# Fitting a minibinder to an ACT domain from Tistrella

The binder covers a surface made of a helix, an exposed strand edge and the adjoining loops of an ACT domain-containing protein from Tistrella. The 92-residue minibinder lays its strand 2 along that edge and sets its helices 2 and 3 against the rest. Every structure and every statement about binding here comes from computational prediction, not measurement.

Target sequence: MLTATLSTTTAHLAPAAEAVAPATACFFVVAAAEVGTMSRVLEVFALRSLLPSRWHSQRVGGRADEVHIDVQLDDVVPGEAEKLARKLRQLVEVRQVLITFKAVAD

Starting binder: MTIEVKFTEEIGKEAEKRYEEYRKKFGDLVKDDEELFRKILSSLAPKLKELDKALFEGDEIIIEIDEDLESKFSPVAAALALYLALIAFLNQ

Folding the sequences together gives this model.
């Protein structure tokens, strides 16, 4: 007699990586130079009540006609920063998002 | 052209006042602060269209926020203040 056993695996193994201390996240965004691009990028942070400590956007010419947007966000946990990067990558105008973190002194 | 935007204490206080007014007006009609903030942005749509054009037409935009000023306001008020500061710049 064969009995089919339904295995319900609801145990979630919490990642061993505890919440890393908040850091300064630096987002480098490459996007199409279109009307609304910068506003849509800014909105990703604003709708989550996150205020960039620094924003530097620059339109770069040429045939690609892109904007490069550097966003600095203080006191963010890396997991939240990666979630923000995923939201940014979902924007149709956004072509690439890179994240780096500054070392926080003490 | 380089556009440099300053976050001032006056704009931060105006943003707090305006956010509380919107919360009283729409708070029961929205499920959370994100939806409330979207409603606020929608009410500013004419000015946001002008902002959108100015951001697109700017060659370089720099925004820096003083930590002392940032800590004086709630995160939501500070985010709204950033939009108000940008709009105020356009009206110069």
């Amino acid at each position: 007699m064969l009995t089919a056993t339904l295995s319900t695996t609801t145990a979630h193994l919490a990642p061993a990586a505890e919440a890393v201390a908040p850091a300064t996240a630096c987002f480098f965004v490459v996007a199409a130079a279109e009307v609304g691009t910068m506003s849509r990028v800014l909105e990703v942070f604003a709708l989550r009540s996150l205020l960039p400590s620094r924003w530097h956007s620059q339109r770069v010419g040429g045939r690609a006609d892109e904007v490069h947007i550097d966003v600095q966000l203080d006191d963010v946990v890396p997991g939240e920063a990666e979630k923000l990067a995923r939201k940014l990558r979902q924007l149709v105008e956004v072509r690439q998002v890179l994240i780096t973190f500054k070392a926080v002194a003490d | 052209m380089t556009i440099e935007v300053k976050f001032t204490e006056e704009i931060g206080k105006e943003a707090e006042k305006r956010y509380e007014e919107y919360r009283k007006k729409f708070g029961d009609l929205v499920k959370d602060d994100e939806e409330l903030f979207r409603k606020i942005l929608s009410s500013l749509a004419p000015k946001l269209k002008e902002l959108d054009k100015a951001l697109f037409e700017g060659d370089e935009i720099i925004i820096e926020i003083d930590e002392d000023l940032e800590s004086k306001f709630s995160p939501v008020a500070a985010a709204l203040a950033l939009y108000l500061a940008l709009i105020a710049f356009l009206n110069q």

Swaps always refer to the binder. Each round modifies the current lead, the best design so far, and is judged against it.

## The paired strands

Problem 1. How does the starting design respond to E60G/I62Y, both in strand 2?

Solution. Predicted binding is greatly reduced. Binder Glu60 and Ile62 originally rest against target His56, and Glu60 also hydrogen-bonds to it. The variant cannot be placed reliably, so its contacts are unknown. Glycine may loosen the strand, or tyrosine may crowd it.

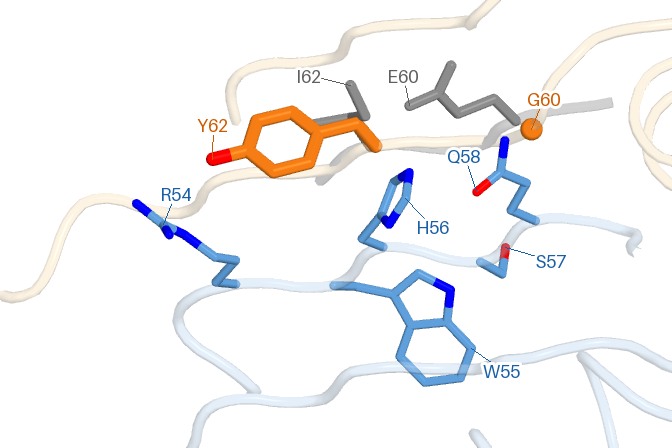
E60G/I62Y is shown beside target Arg54 through Gln58, with old side chains in gray, new ones in orange and target residues in blue. Dashes in these pictures mark polar contacts in a single prediction; some don't hold up in repeat predictions, and the text doesn't count them.

Problem 2. What follows from E64K/Y83F, in strand 2 and helix 3?

Solution. The variant underperforms in silico. In the current lead, Glu64 forms a salt bridge with target Arg54, and Tyr83 lies against target Leu42 and Ala46. The new binding arrangement is uncertain. Lysine could repel the arginine, but the loss of the tyrosine hydroxyl may also matter.

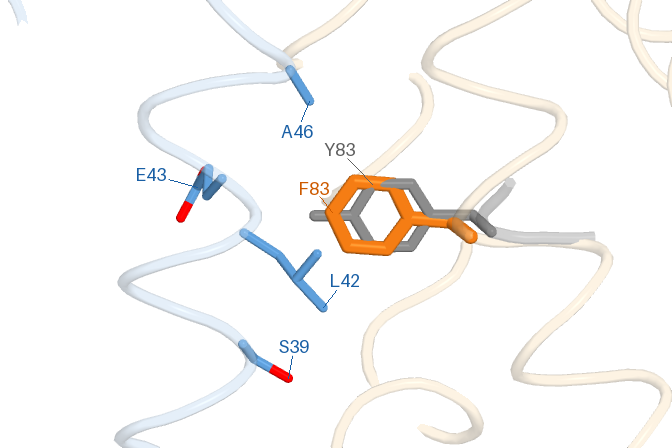
Y83F is shown with target Ser39, Leu42, Glu43 and Ala46.

Problem 3. Strand 2 takes I61V/I65R. Which way does the prediction move?

Solution. Computed binding goes up, and this becomes the current lead. Binder Val61 keeps the contact with target Met38 and the backbone hydrogen bond to Ser57, and adds Trp55. Binder Arg65 still touches target Leu51, trades a backbone bond to Ser53 for packing, hydrogen-bonds to the Pro52 backbone and forms a salt bridge with Asp74. Arginine's long stem and charged tip plausibly suit this mixed patch, though either swap could supply the gain.

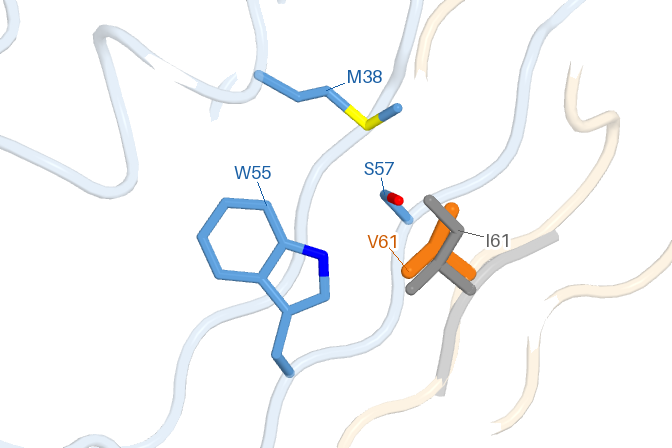
I61V appears with target Met38, Trp55 and Ser57.

## Helix 2 and the nearby loops

Problem 4. What is the effect of F37M/G58A, in helix 2 and the loop after it?

Solution. The predicted effect is positive, and both swaps are carried forward. Binder Phe37 touches target Ala46 and Leu47, whereas Met37 reaches only Leu47 in this model. Position 58 just grazes target Arg59 before and after. Other contacts come and go without clearly explaining the gain, though alanine may steady the loop.

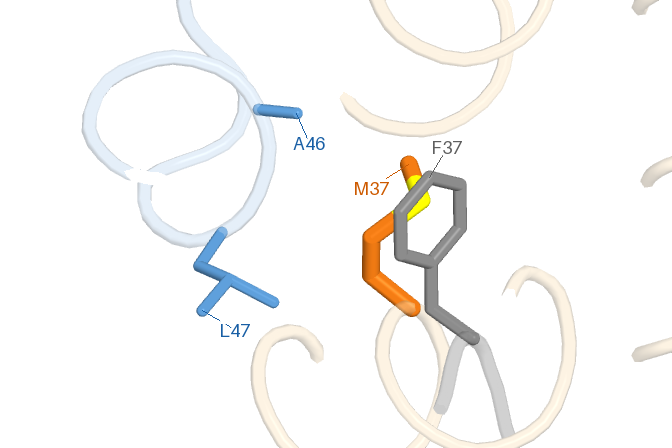
F37M sits beside target Ala46 and Leu47.

Problem 5. How does D52H/P75T, in helices 2 and 3, compare?

Solution. It is predicted to bind more weakly. Binder His52 retains the aspartate's hydrogen bond to target Ser39, but its packing shifts from Gly36 to Ser39, and binder Phe56 loses target Ala33. Position 75 only brushes target Ser49 either way. The larger histidine may fit less well, or proline may help shape helix 3.

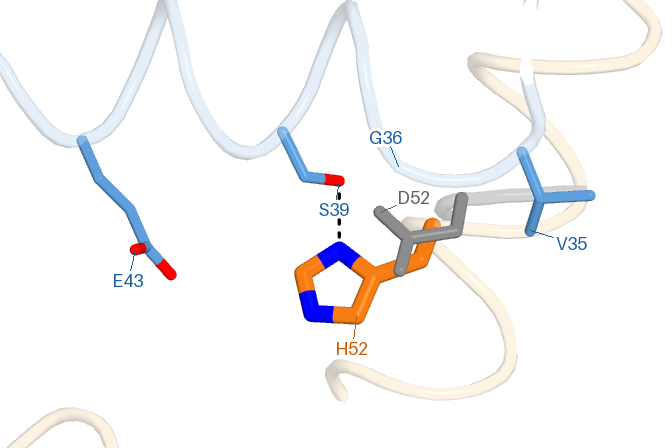
D52H is drawn with target Val35, Gly36, Ser39 and Glu43.

Problem 6. F7I/L55H alters strand 1 and helix 2. What happens?

Solution. The variant outperforms the current lead in silico and replaces it. Like the leucine before it, binder His55 lies against target Met38, and it adds a hydrogen bond to Ser57. Binder Ile7 largely gives up the phenylalanine's contact with target Leu51, which binder Leu69 now touches. Either the new bond or the repacking could be responsible.

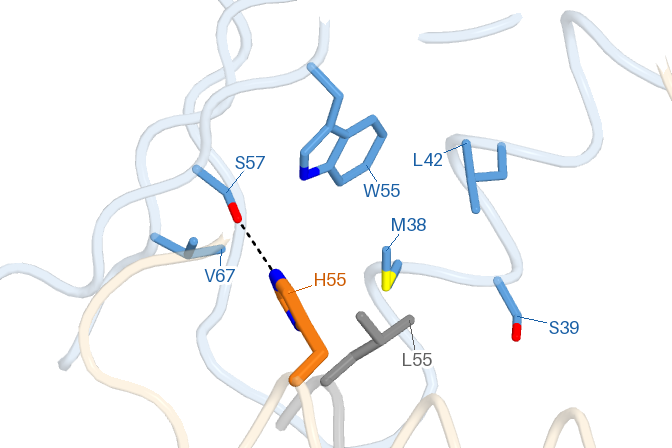
L55H is shown among target Met38, Ser39, Leu42, Trp55, Ser57 and Val67.

Problem 7. Where does F56E/R65M, in helix 2 and strand 2, leave the design?

Solution. Computed binding goes down. The ring of binder Phe56 spans target Ala33, Glu34 and Val35. Glutamate covers only Val35, although the backbone hydrogen bond to target Arg59 survives. Binder Met65 still meets target Leu51 and Ser53 but loses the Pro52 hydrogen bond and the Asp74 salt bridge. Poorer coverage of the target loop, with a negative charge near its Glu34, is a plausible cause.

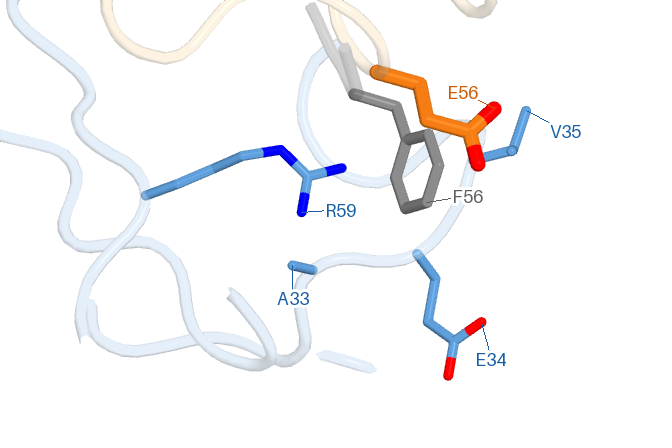
F56E appears beside target Ala33, Glu34, Val35 and Arg59.

Problem 8. What comes of L41R/V61A, again in helix 2 and strand 2?

Solution. The predicted effect is strongly negative. Binder Leu41 scarcely reaches target Glu43 and Ala46, while Arg41 forms a salt bridge with Glu43. Binder Ala61 keeps its backbone bond to target Ser57 but loses the valine's contact with Trp55, and several contacts elsewhere disappear. The new salt bridge apparently cannot offset thinner packing, or arginine itself disturbs the fit.

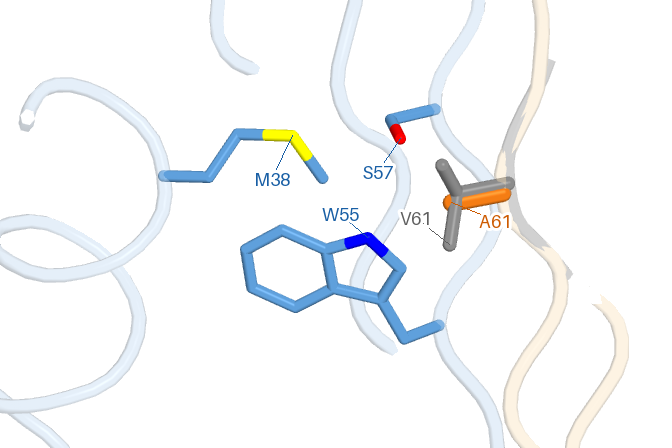
V61A is drawn with target Met38, Trp55 and Ser57.

Problem 9. A58G/P75T changes the loop before strand 2 and a residue in helix 3. How does it fare?

Solution. Predicted binding is sharply reduced. Binder Ala58 and Pro75 make only glancing contact with target Arg59 and Ser49, respectively, yet the variant yields no dependable model of the complex. Contacts do not explain this. Both swaps allow more backbone freedom, so the binder may hold its shape less well.

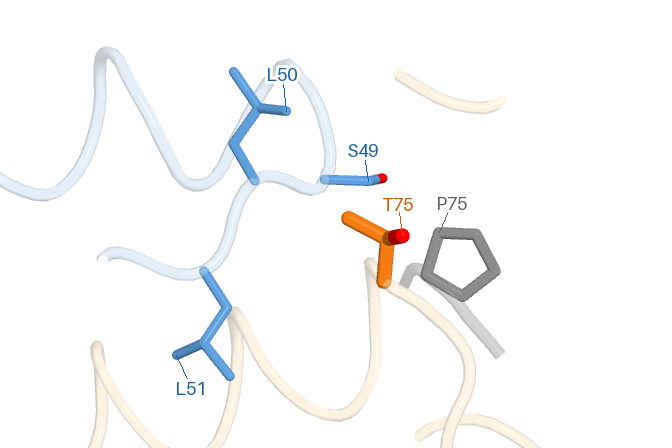
P75T is shown near target Ser49, Leu50 and Leu51, with the variant laid onto the earlier design's pose.

## Around the target helix

Problem 10. What does R38L/Y83L do in helices 2 and 3?

Solution. This design is predicted to bind far more weakly. Binder position 38 touches target Leu47 as either residue. Binder Leu83 keeps target Leu42 but loses the tyrosine's contact with Ala46, and binder Met37, Val61 and Leu82 each lose a contact too. The disturbance seems to spread, and this round alone cannot assign it to one swap.

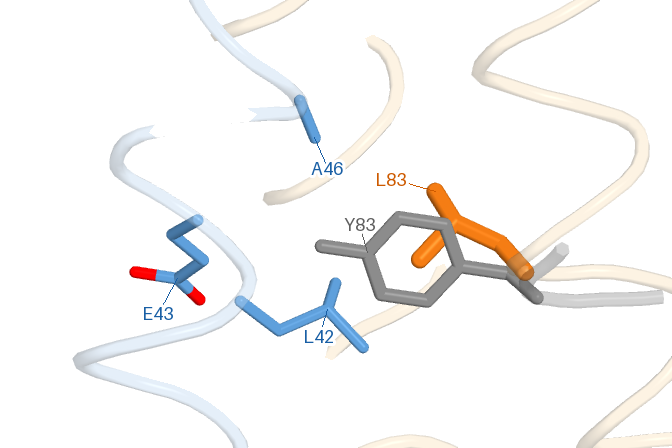
Y83L appears with target Leu42, Glu43 and Ala46.

Problem 11. The same two helices receive L41G/A79R. What is the result?

Solution. Computed binding drops steeply. Binder Arg79 extends beyond the alanine's contact with target Ser49 to reach Ala46 and Leu47, hydrogen-bonding to the Ala46 backbone. However, binder Gly41 has no lasting contact, and binder Glu34 and Met37 both lose target Leu47. Arginine may displace helix 2, or glycine may destabilize it.

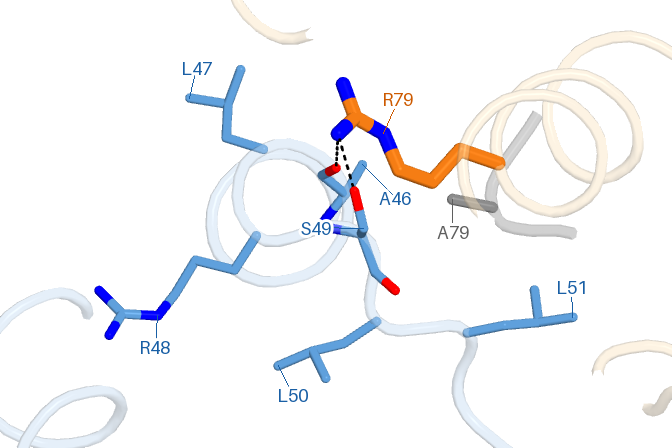
A79R is shown against target Ala46 through Leu51.

Problem 12. How does L41Y/R65N, in helix 2 and strand 2, perform?

Solution. It underperforms in silico by a wide margin. Binder Tyr41 engages more than leucine does, leaning on target Glu43 and hydrogen-bonding to the Ser39 backbone. Binder Asn65 keeps target Leu51, Pro52 and Ser53 but loses the Asp74 salt bridge. All three replacements of binder Leu41 accompany large losses, hinting at a structural role, though none is tested alone.

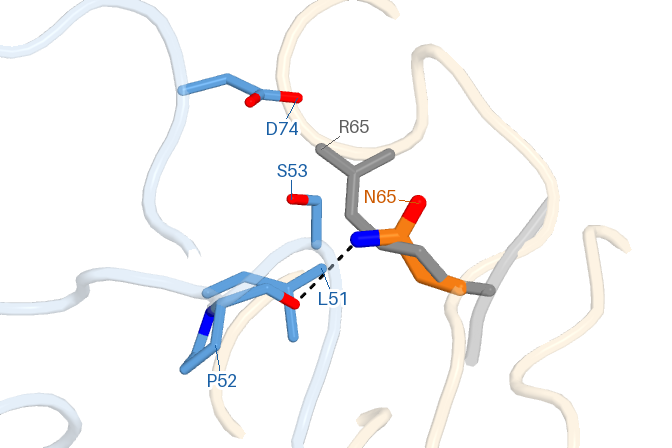
R65N is drawn with target Leu51, Pro52, Ser53 and Asp74.

Problem 13. What happens when helix 3 carries L82E/Y83L?

Solution. Predicted binding is essentially unchanged, so the current lead stays. Binder Glu82 retains the leucine's contacts with target Leu42 and Leu51 but not Pro52, and binder Leu83 again loses target Ala46. Tolerance of Y83L here points toward R38L as the trouble in round 10, unless Glu82 compensates.

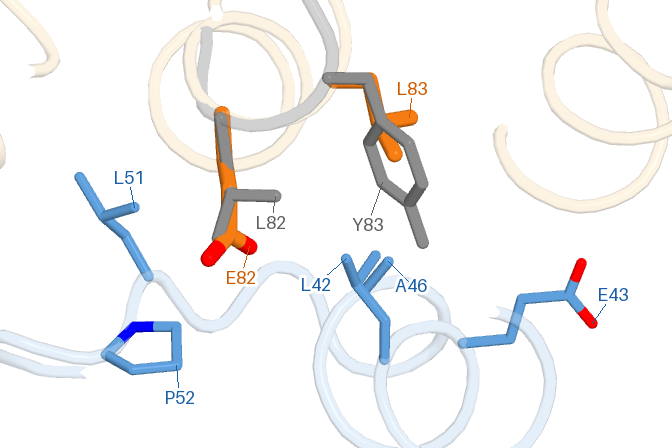
L82E/Y83L appears with target Leu42, Glu43, Ala46, Leu51 and Pro52.

## The strand edge and its flanks

Problem 14. E34I/E64V replaces acidic residues in helix 2 and strand 2. What follows?

Solution. The predicted effect is about neutral, and neither swap is kept. Binder Ile34 touches target Leu47 as the glutamate does. Binder Val64 gives up the salt bridge with target Arg54 and only skims Ser53 and Arg54. That bridge therefore looks dispensable, although the charge reversal in round 2 may still be harmful.

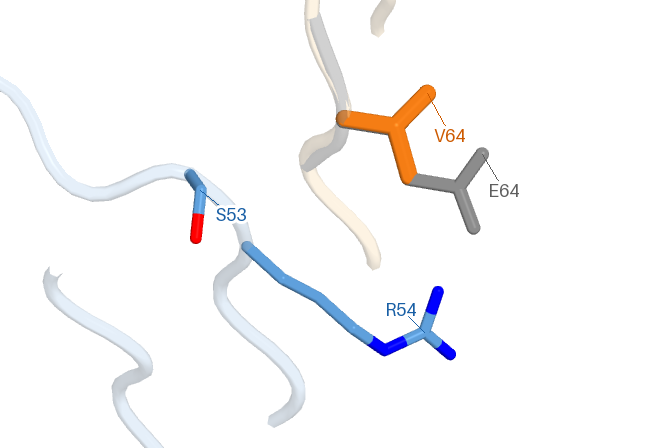
E64V sits beside target Ser53 and Arg54.

Problem 15. How does the design respond to D52H/A78G, in helices 2 and 3?

Solution. Predicted binding is reduced. Binder Asp52 touches target Gly36 and hydrogen-bonds to both the side chain and backbone of Ser39. Histidine loses Gly36 and the backbone bond. Binder Gly78, lacking the alanine's methyl group, nearly lets go of target Leu51. Both rounds containing D52H lose ground, which suggests a preference for aspartate without isolating it.

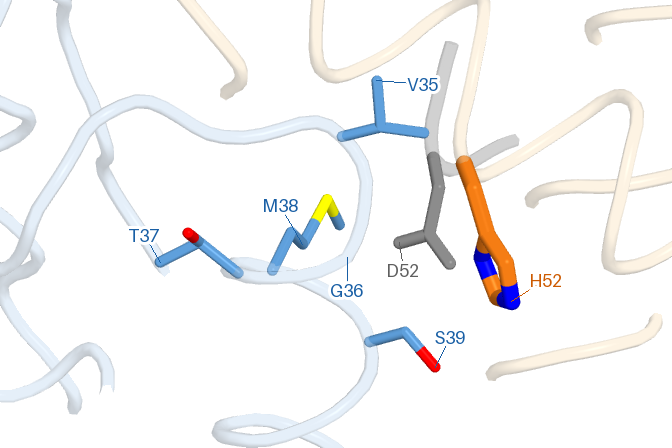
D52H is shown along target Val35 through Ser39.

Problem 16. What does I7V/R65V do in strands 1 and 2?

Solution. Computed binding stays about level, and the current lead stands. Binder position 7 goes from faint contact with target Leu51 to none that persists. Binder Val65 loses the Asp74 salt bridge and Pro52 hydrogen bond with the target, but still covers Leu51 and Ser53 and pairs with the Ser53 backbone. Arginine thus seems replaceable, perhaps because valine suits a strand well.

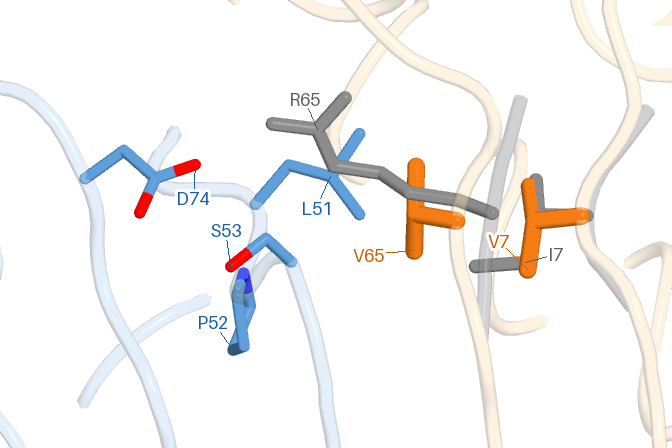
I7V/R65V is drawn with target Leu51, Pro52, Ser53 and Asp74.

Problem 17. How does H55F/E60H, in helix 2 and strand 2, compare?

Solution. It roughly matches the current lead in silico and is not adopted. Binder Phe55 keeps target Met38 and exchanges the Ser57 hydrogen bond for contact with Leu42. Binder His60 keeps target Gln58 but loses His56. Added nonpolar packing may balance the lost polar contacts, or those contacts may contribute little.

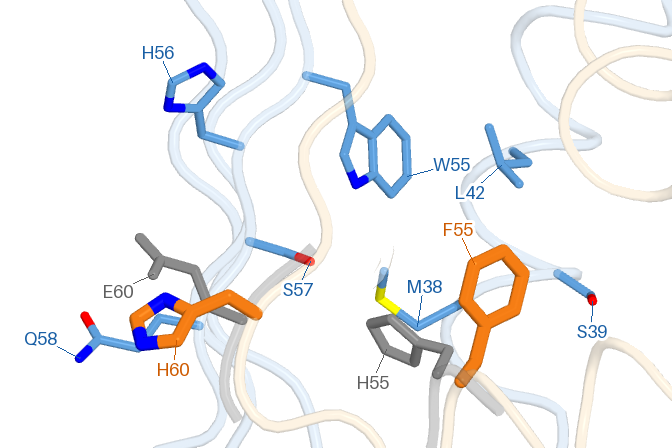
H55F/E60H appears with target Met38, Ser39, Leu42 and Trp55 through Gln58.

## The whole interface

The best design is the one from round 6. It carries F7I/F37M/L55H/G58A/I61V/I65R and is predicted to bind far more tightly than the start.

Final binder: MTIEVKITEEIGKEAEKRYEEYRKKFGDLVKDDEELMRKILSSLAPKLKELDKAHFEADEVIIERDEDLESKFSPVAAALALYLALIAFLNQ

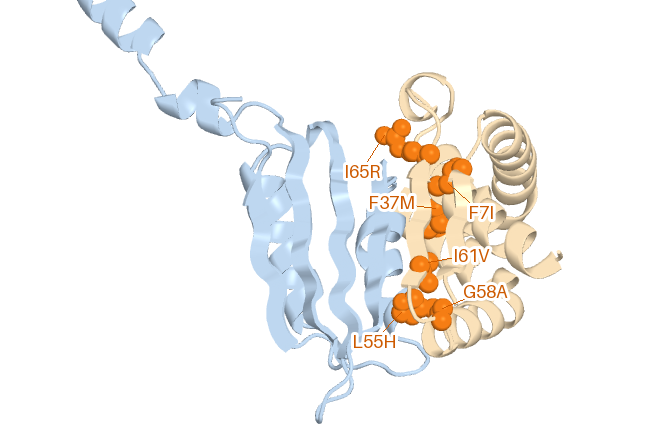
The final complex shows the target in pale blue and the binder in pale orange, with side chains that differ from the start as orange spheres.

The predictions favor a binder that extends the target's sheet, with backbone hydrogen bonds from binder positions 59, 61 and 63 to target Arg59, Ser57 and Trp55. Branched nonpolar residues at binder positions 61 to 63 cover target Trp55 and His56. At position 65, either arginine or valine appears to serve against target Leu51.

Around this strand, the favored binder has an aromatic Phe56 over target Ala33 to Val35, a compact hydrogen-bonding Asp52 at target Ser39, and histidine or phenylalanine at position 55 against target Met38. Binder Met37, Ala78, Leu82 and Tyr83 cover the nonpolar patch of target Leu42, Ala46, Leu47 and Leu51, with some latitude at 82 and 83. The predictions also favor keeping binder Arg38, Leu41, Ala58 and Pro75, although the last three hardly meet the target.

Because all swaps come in pairs, the warnings are inferences. Predicted losses accompany glycine at binder positions 41, 58, 60 and 78, alanine at 61, histidine at 52, glutamate at 56, lysine at 64 and a bulky arginine at 79. On this surface, the predictions favor preserving packing and backbone shape over adding a polar contact at their expense.